User: A tryptophan sits midway along a helix in the site I want to cover. The target is an archaeal transcription factor CBF/NF-Y/archaeal histone domain-containing protein, and my design is a 64-residue minibinder.

Target: MAKKKTTKPTSKSASKKAKEKVSSPEFIAKAPIRRLMRNHGADLVAENAVLGLINYLEEWGAKVTKNAMDIVKKEKRKRISAADIKAGASM

Starting binder: SESAADQLLDILEEVAAILLEFGMKNEQAGVEKVKEKYPDNPDLIEVAKGMSKVIKKALKKQAS

In silico complex, binder last:
Amino acid sequence: MAKKKTTKPTSKSASKKAKEKVSSPEFIAKAPIRRLMRNHGADLVAENAVLGLINYLEEWGAKVTKNAMDIVKKEKRKRISAADIKAGASM
Amino acid sequence: SESAADQLLDILEEVAAILLEFGMKNEQAGVEKVKEKYPDNPDLIEVAKGMSKVIKKALKKQAS
């Protein structure tokens, strides 16, 4: 009788790039976002929901920063205040 | 389902506002302000550090 050997080599898949194509933003990590969503009552947290929130935050953050800086520059100030941020978020 | 994402989004937008107001020259000062408003939330702090880098990159692009 022949013995069947199940040998599964441990292979480090080079296809981890496929997950990165869904575009991890450069700075905001997925794991803490996923945990925050769960802690706020989202029992089922889809991967695309995590990435969607991160993408929104990075786009929104950059946009508000630009708009607030434009306001501060026009008024010849160096510091952003809460009012500048609110104005920059509102367009 | 409830507005769990909306609630968290409000918090994260507030965090970004704090980082912009207090962390432009000193990232740690912004993070400390976040800790004051949202104590005992290490995941939020990790996100705040990432958001601070988004802001810093956007500021560099504006200056260049």

How do they meet?

Expert: All the structures and binding effects discussed here are computed, and none has been measured. That tryptophan is the target's W60. The binder's first helix runs past it, from target H40 to I80 and I85, while its third helix reaches from target P32 and F27 to M69. Each variant is compared with the reference, the best design so far, which is initially your starting binder. Swaps always name binder residues.

User: What does L12I/K53V/A58R do?

Expert: This variant is predicted to bind much more weakly. In the reference, binder L12 touches target L57, K53 lies against target F27, and A58 sits by target A62 and T65. Arginine may be too large for that last spot, but the variant has no reliable modelled placement, so no single swap can be blamed.

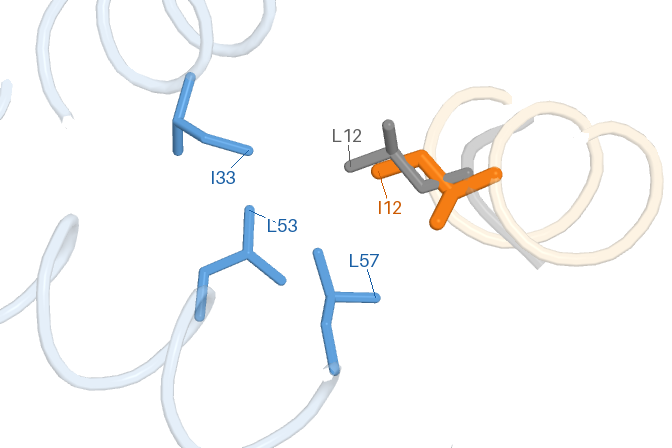
L12I near target I33, L53 and L57, with the old side chain gray, the new one orange and target residues blue. Only one of the repeated predictions is pictured each time, with dashes for its possible hydrogen bonds; the text counts only contacts that most of the models share.

User: And E21V/M51W?

Expert: It is predicted to bind more weakly. Binder E21 rests against target S81 and A82, which valine only grazes. The tryptophan keeps methionine's contact with target I28 and adds target L57, including a backbone hydrogen bond. Those additions do not make the pair an improvement.

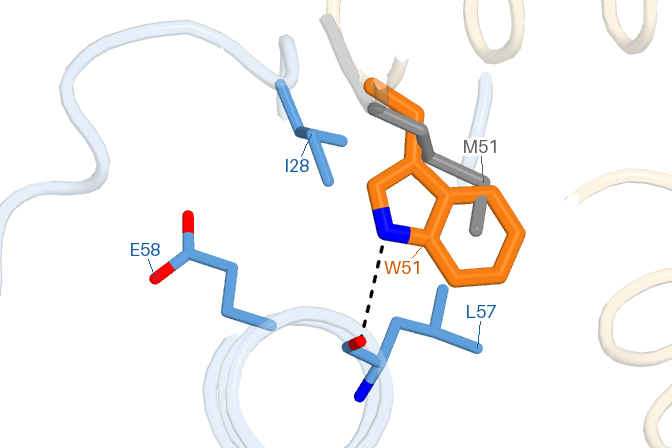
M51W beside target I28, L57 and E58.

User: What about L8E/L44K?

Expert: The prediction is weaker binding. Binder L8 nestles among target L36, M37 and H40, whereas glutamate just brushes H40. Lysine at 44 still meets target L36, but the binder shifts and several contacts rearrange. Charged side chains probably suit this largely nonpolar patch poorly.

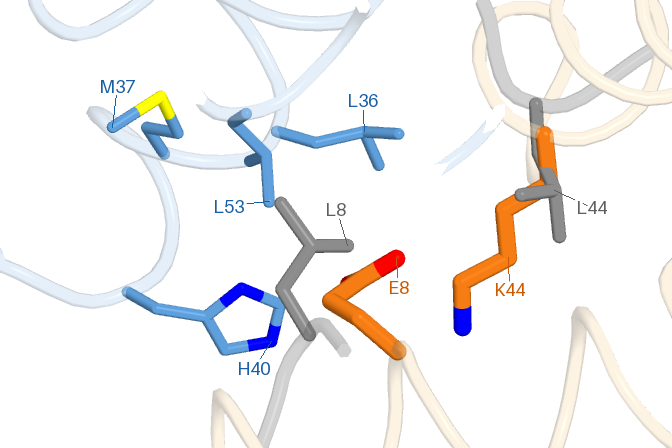
L8E and L44K with target L36, M37, H40 and L53.

User: How does L9Y/I11E fare?

Expert: This pair is expected to bind more weakly. Position 9 trades target Y56 for L53, and position 11 replaces its packing against target H40 with a hydrogen bond. Either exchange could carry the cost.

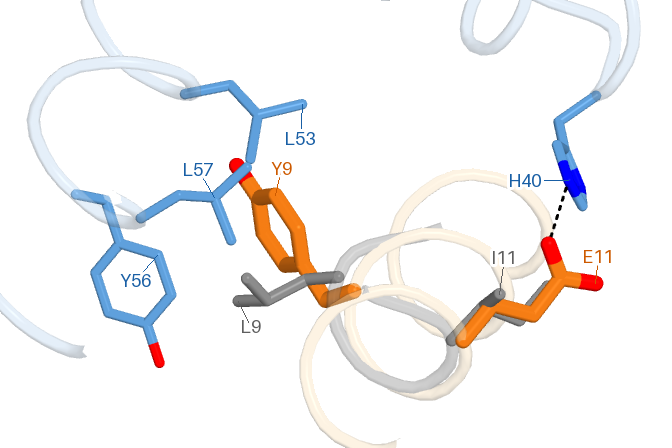
L9Y and I11E near target H40, L53 and Y56.

User: And L8E/L20Y?

Expert: Predicted binding is much weaker. The glutamate keeps leucine's neighbors this time and hydrogen-bonds to target H40. Binder L20 sits among target T65, I80 and I85, while tyrosine leaves I80 for W60 and V64, hydrogen-bonding to T65 and the G61 backbone. Binder A17, A58 and Q62 lose contacts, suggesting that the new side chains fit at the expense of the wider interface.

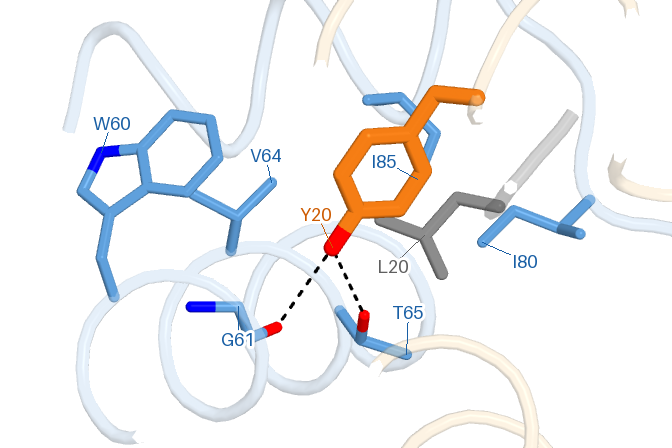
L20Y among target W60, G61, V64, T65, I80 and I85.

User: What happens with A16F?

Expert: It is predicted to bind more tightly and becomes the reference. Alanine touches only target W60, while phenylalanine also covers G61, and binder L12 gains target I33. Glycine has no side chain, so it plausibly leaves a hollow that the ring can occupy.

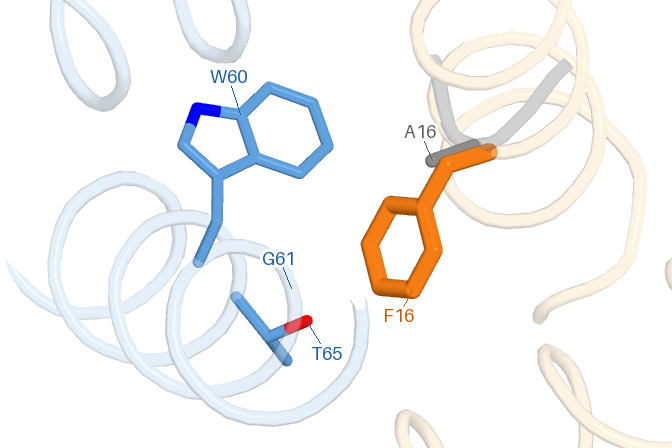
A16F beside target W60, G61 and T65.

User: What about E13K/F16M?

Expert: Predicted binding is about the same, so the reference stays. Methionine still covers target W60 and G61. Lysine, like the glutamate before it, hydrogen-bonds to target Y56 and leans on W60, which suggests that position 13 need not be negatively charged.

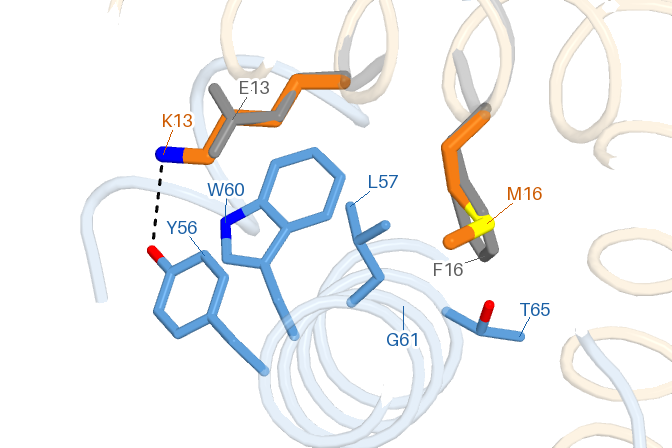
E13K and F16M with target Y56, W60 and G61.

User: And Q62N?

Expert: It makes little difference to predicted binding and is not kept. Binder Q62 touches target K66 and hydrogen-bonds to D70, while the shorter asparagine hardly reaches either. Those contacts seem dispensable.

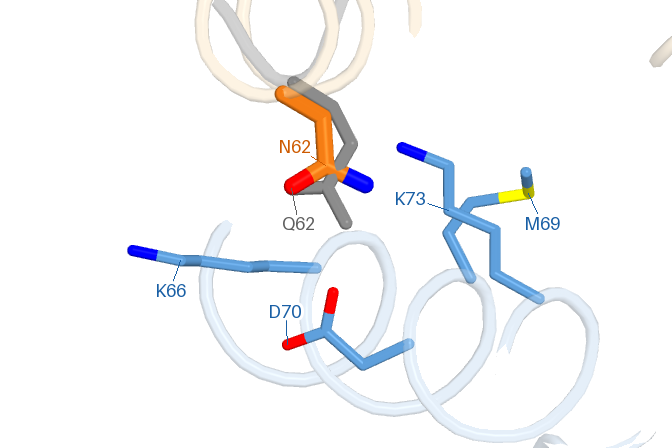
Q62N near target K66, M69, D70 and K73.

User: What does F16L do?

Expert: The leucine variant is predicted to bind more weakly. It retains target W60 and G61 and adds V64. Elsewhere, binder L12 loses target I33, and binder V47 replaces M51 against target I28. Leucine's branched shape may seat the helices less well, despite being hydrophobic.

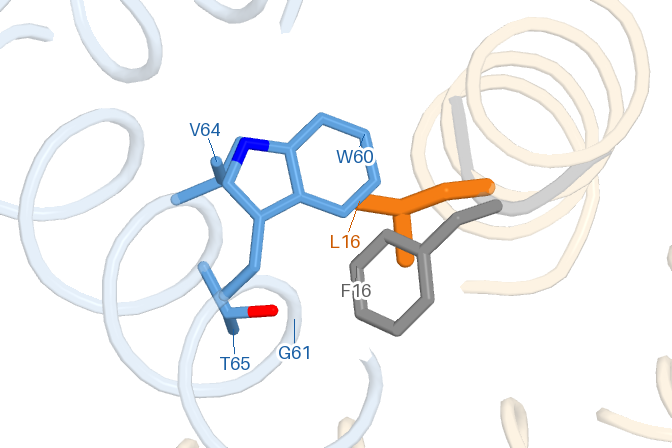
F16L beside target W60, G61 and V64.

User: How about L9F/E46M?

Expert: Together they weaken predicted binding. Methionine at 46 keeps the contact with target P32, while phenylalanine at 9 moves from target Y56 to L53, as tyrosine did. Binder K57 also loses its salt bridge to target E26. The repeated move hints that rings fit poorly at 9, though neither appears as a lone swap.

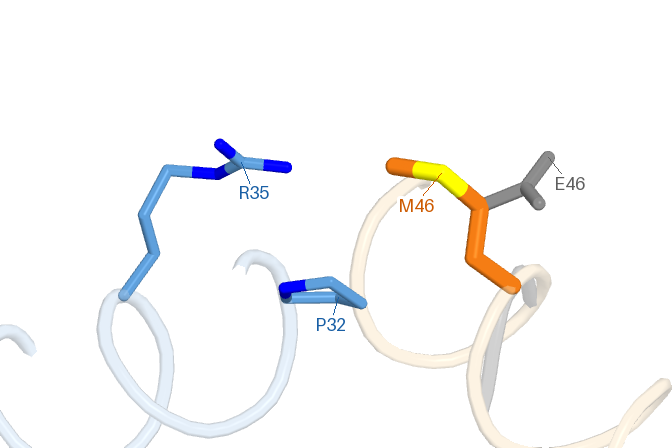
E46M near target P32 and R35.

User: And E13A?

Expert: It is expected to bind more weakly. Alanine still touches target W60 but cannot hydrogen-bond to Y56, and binder L12 loses target I33. Since lysine kept that bond and was tolerated, a long side chain with a polar tip seems useful here.

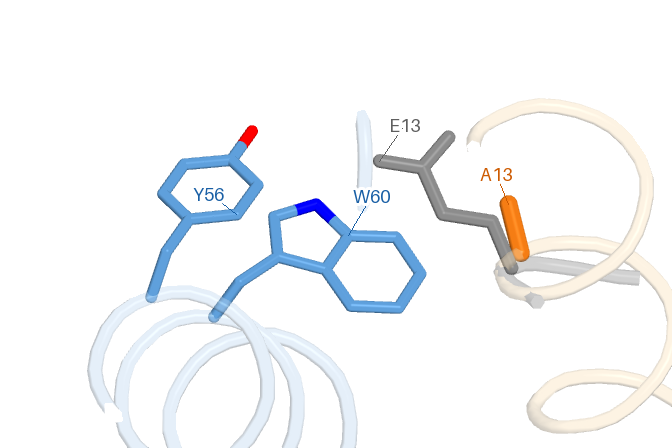
E13A with target Y56 and W60.

User: What about D43I/V47F/V54N?

Expert: This variant is predicted to bind far more weakly. In the reference, binder D43 forms a salt bridge with target R35, V47 fits against target P32 and I33, and V54 meets target F27, E58, G61 and A62. Lost charge pairing, crowding or a buried polar group could each hurt, but the variant's placement is too uncertain to tell.

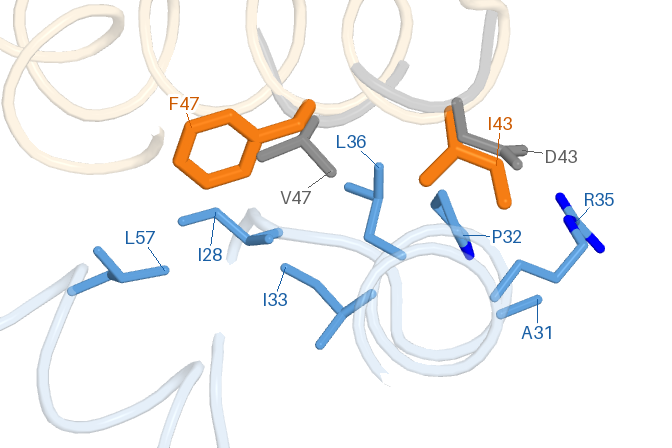
D43I and V47F, overlaid on the reference pose, near target P32, I33, R35 and L36.

User: How does L12K/L20A fare?

Expert: Predicted binding is roughly unchanged, and the reference stands. Lysine keeps target L57 and exchanges I33 and L53 for Y56 and W60. Alanine keeps target I80 and I85 but loses T65. Binder L8 loses its contacts while L9 and E13 gain others, so gains may offset losses.

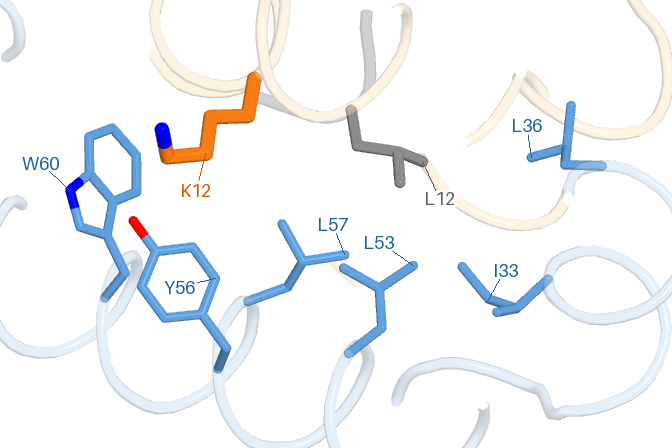
L12K among target I33, L53, Y56, L57 and W60.

User: And K57F/Q62R?

Expert: The pair is predicted to bind about as tightly as the reference, so neither swap is kept. Position 57 stays against target F27 but gives up its salt bridge to E26, while arginine at 62 forms one with target D70. These changes may cancel, or both may matter little.

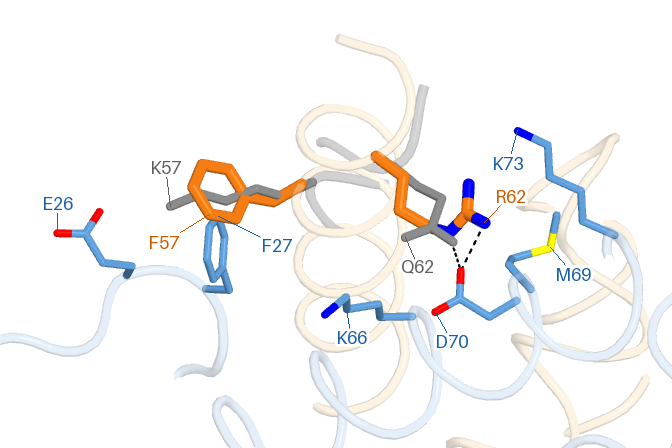
K57F and Q62R with target E26, F27, K66 and D70.

User: What happens with F22Y/M24Q?

Expert: Tighter binding is predicted, and this becomes the reference, with F16 retained. Position 22 has no lasting target contact before or after. Binder M24 touches target M69 and I80, whereas glutamine leaves M69, stays on I80 and hydrogen-bonds to its backbone. The backbone of binder Q62 also gains a bond to target K73. Glutamine's amide is a plausible cause, though the tyrosine could contribute indirectly.

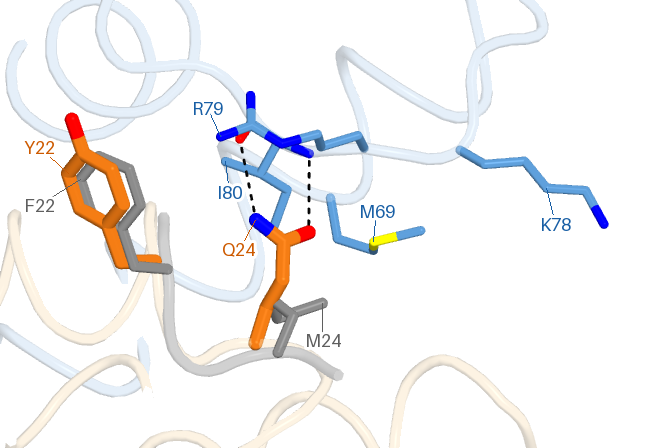
F22Y and M24Q with target M69, K78, R79 and I80.

User: What about F16Q?

Expert: Predicted binding holds about level, so phenylalanine stays. Glutamine covers the same target W60 and G61, suggesting that position 16 can do without an aromatic ring.

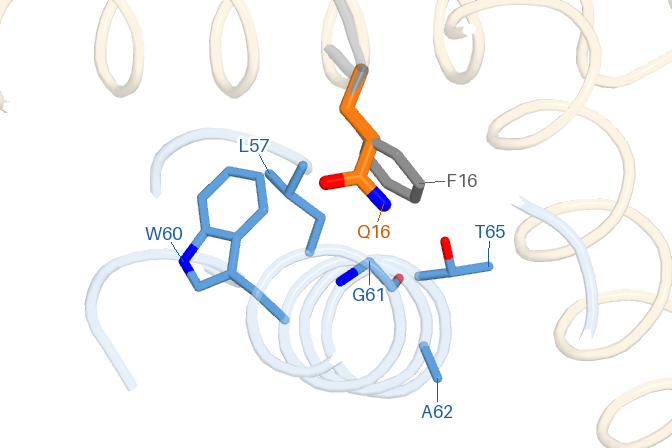
F16Q beside target W60, G61 and A62.

User: And F16N/K25D/Q62N?

Expert: This variant is predicted to bind more tightly, and all three swaps enter the reference. Binder K25, in a loop, has no stable target contact, but aspartate there forms a salt bridge with target R79. Asparagine at 16 keeps only target W60, and asparagine at 62 keeps target K66 and M69 while losing the bonds to D70 and K73. The charge reversal is the likeliest explanation, especially as Q62N alone changed little earlier, but no variant isolates it.

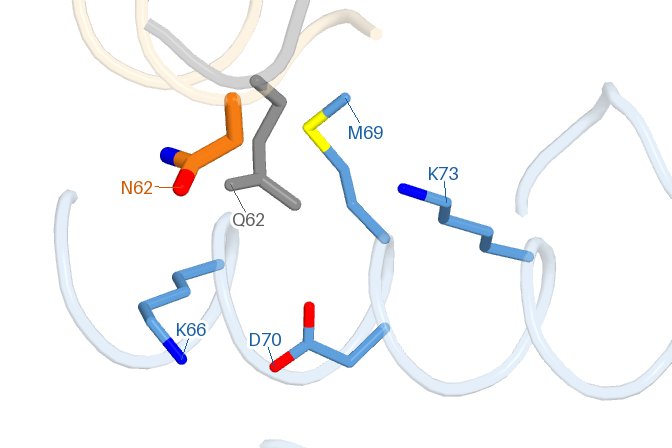
Q62N with target K66, M69, D70 and K73.

User: What does N62E do?

Expert: It leaves predicted binding essentially where it was, so asparagine stays. Glutamate keeps target K66 and M69 and gains a salt bridge and a backbone hydrogen bond with K73. It also sits close to the negative target D70, and that repulsion may offset the attraction.

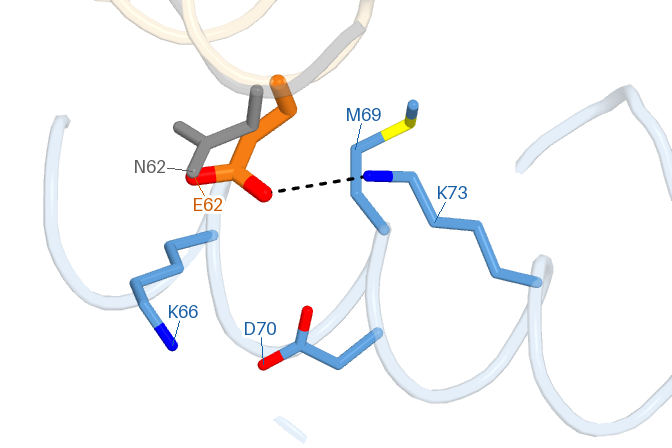
N62E near target K66, M69, D70 and K73.

User: Which design comes out best overall?

Expert: The one carrying A16N/F22Y/M24Q/K25D/Q62N. It is predicted to bind much more tightly than the start, with a confidently modelled interface.

Final binder: SESAADQLLDILEEVNAILLEYGQDNEQAGVEKVKEKYPDNPDLIEVAKGMSKVIKKALKKNAS

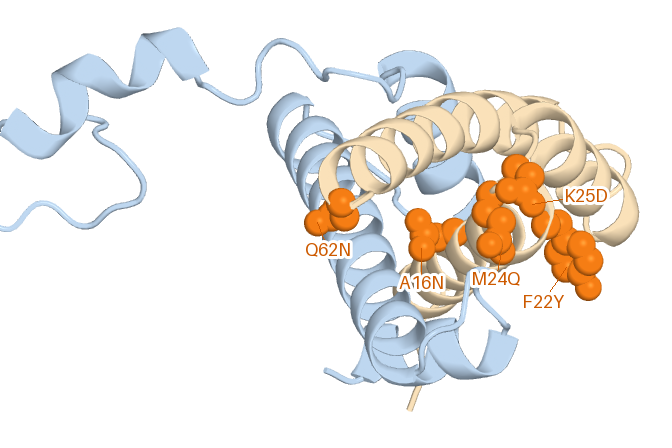
The whole final complex, with the target pale blue, the binder pale orange and side chains that differ from the start as orange spheres.

User: So what does this target want from a binder?

Expert: The predictions favor a largely nonpolar face with polar partners at its edges. On the first helix, leucines at 8, 9, 12 and 20 meet target L36, Y56, L57 and I80, respectively. On the third, binder V47, M51, V54 and A58 cover target I33, I28, F27 and A62, and binder D43 pairs with target R35. The swaps at these positions all came in combinations, so their individual importance is uncertain.

Near target W60, the predictions favor a long side chain at binder position 13 that can hydrogen-bond to target Y56. At 16, phenylalanine beats alanine and leucine, but glutamine does about as well and the best design has asparagine, so hydrophobicity alone is a poor guide. Toward the loop, they favor designs with an amide at 24 for the target's I80 backbone and an acid at 25 for target R79. Position 62 accepts varied polar side chains.

The predictions argue against alanine at 13 and leucine at 16. Less certainly, because other swaps came along, they also disfavor glutamate at 8, arginine at 58, asparagine at 54, and bulky rings at 9, 20, 47 or 51.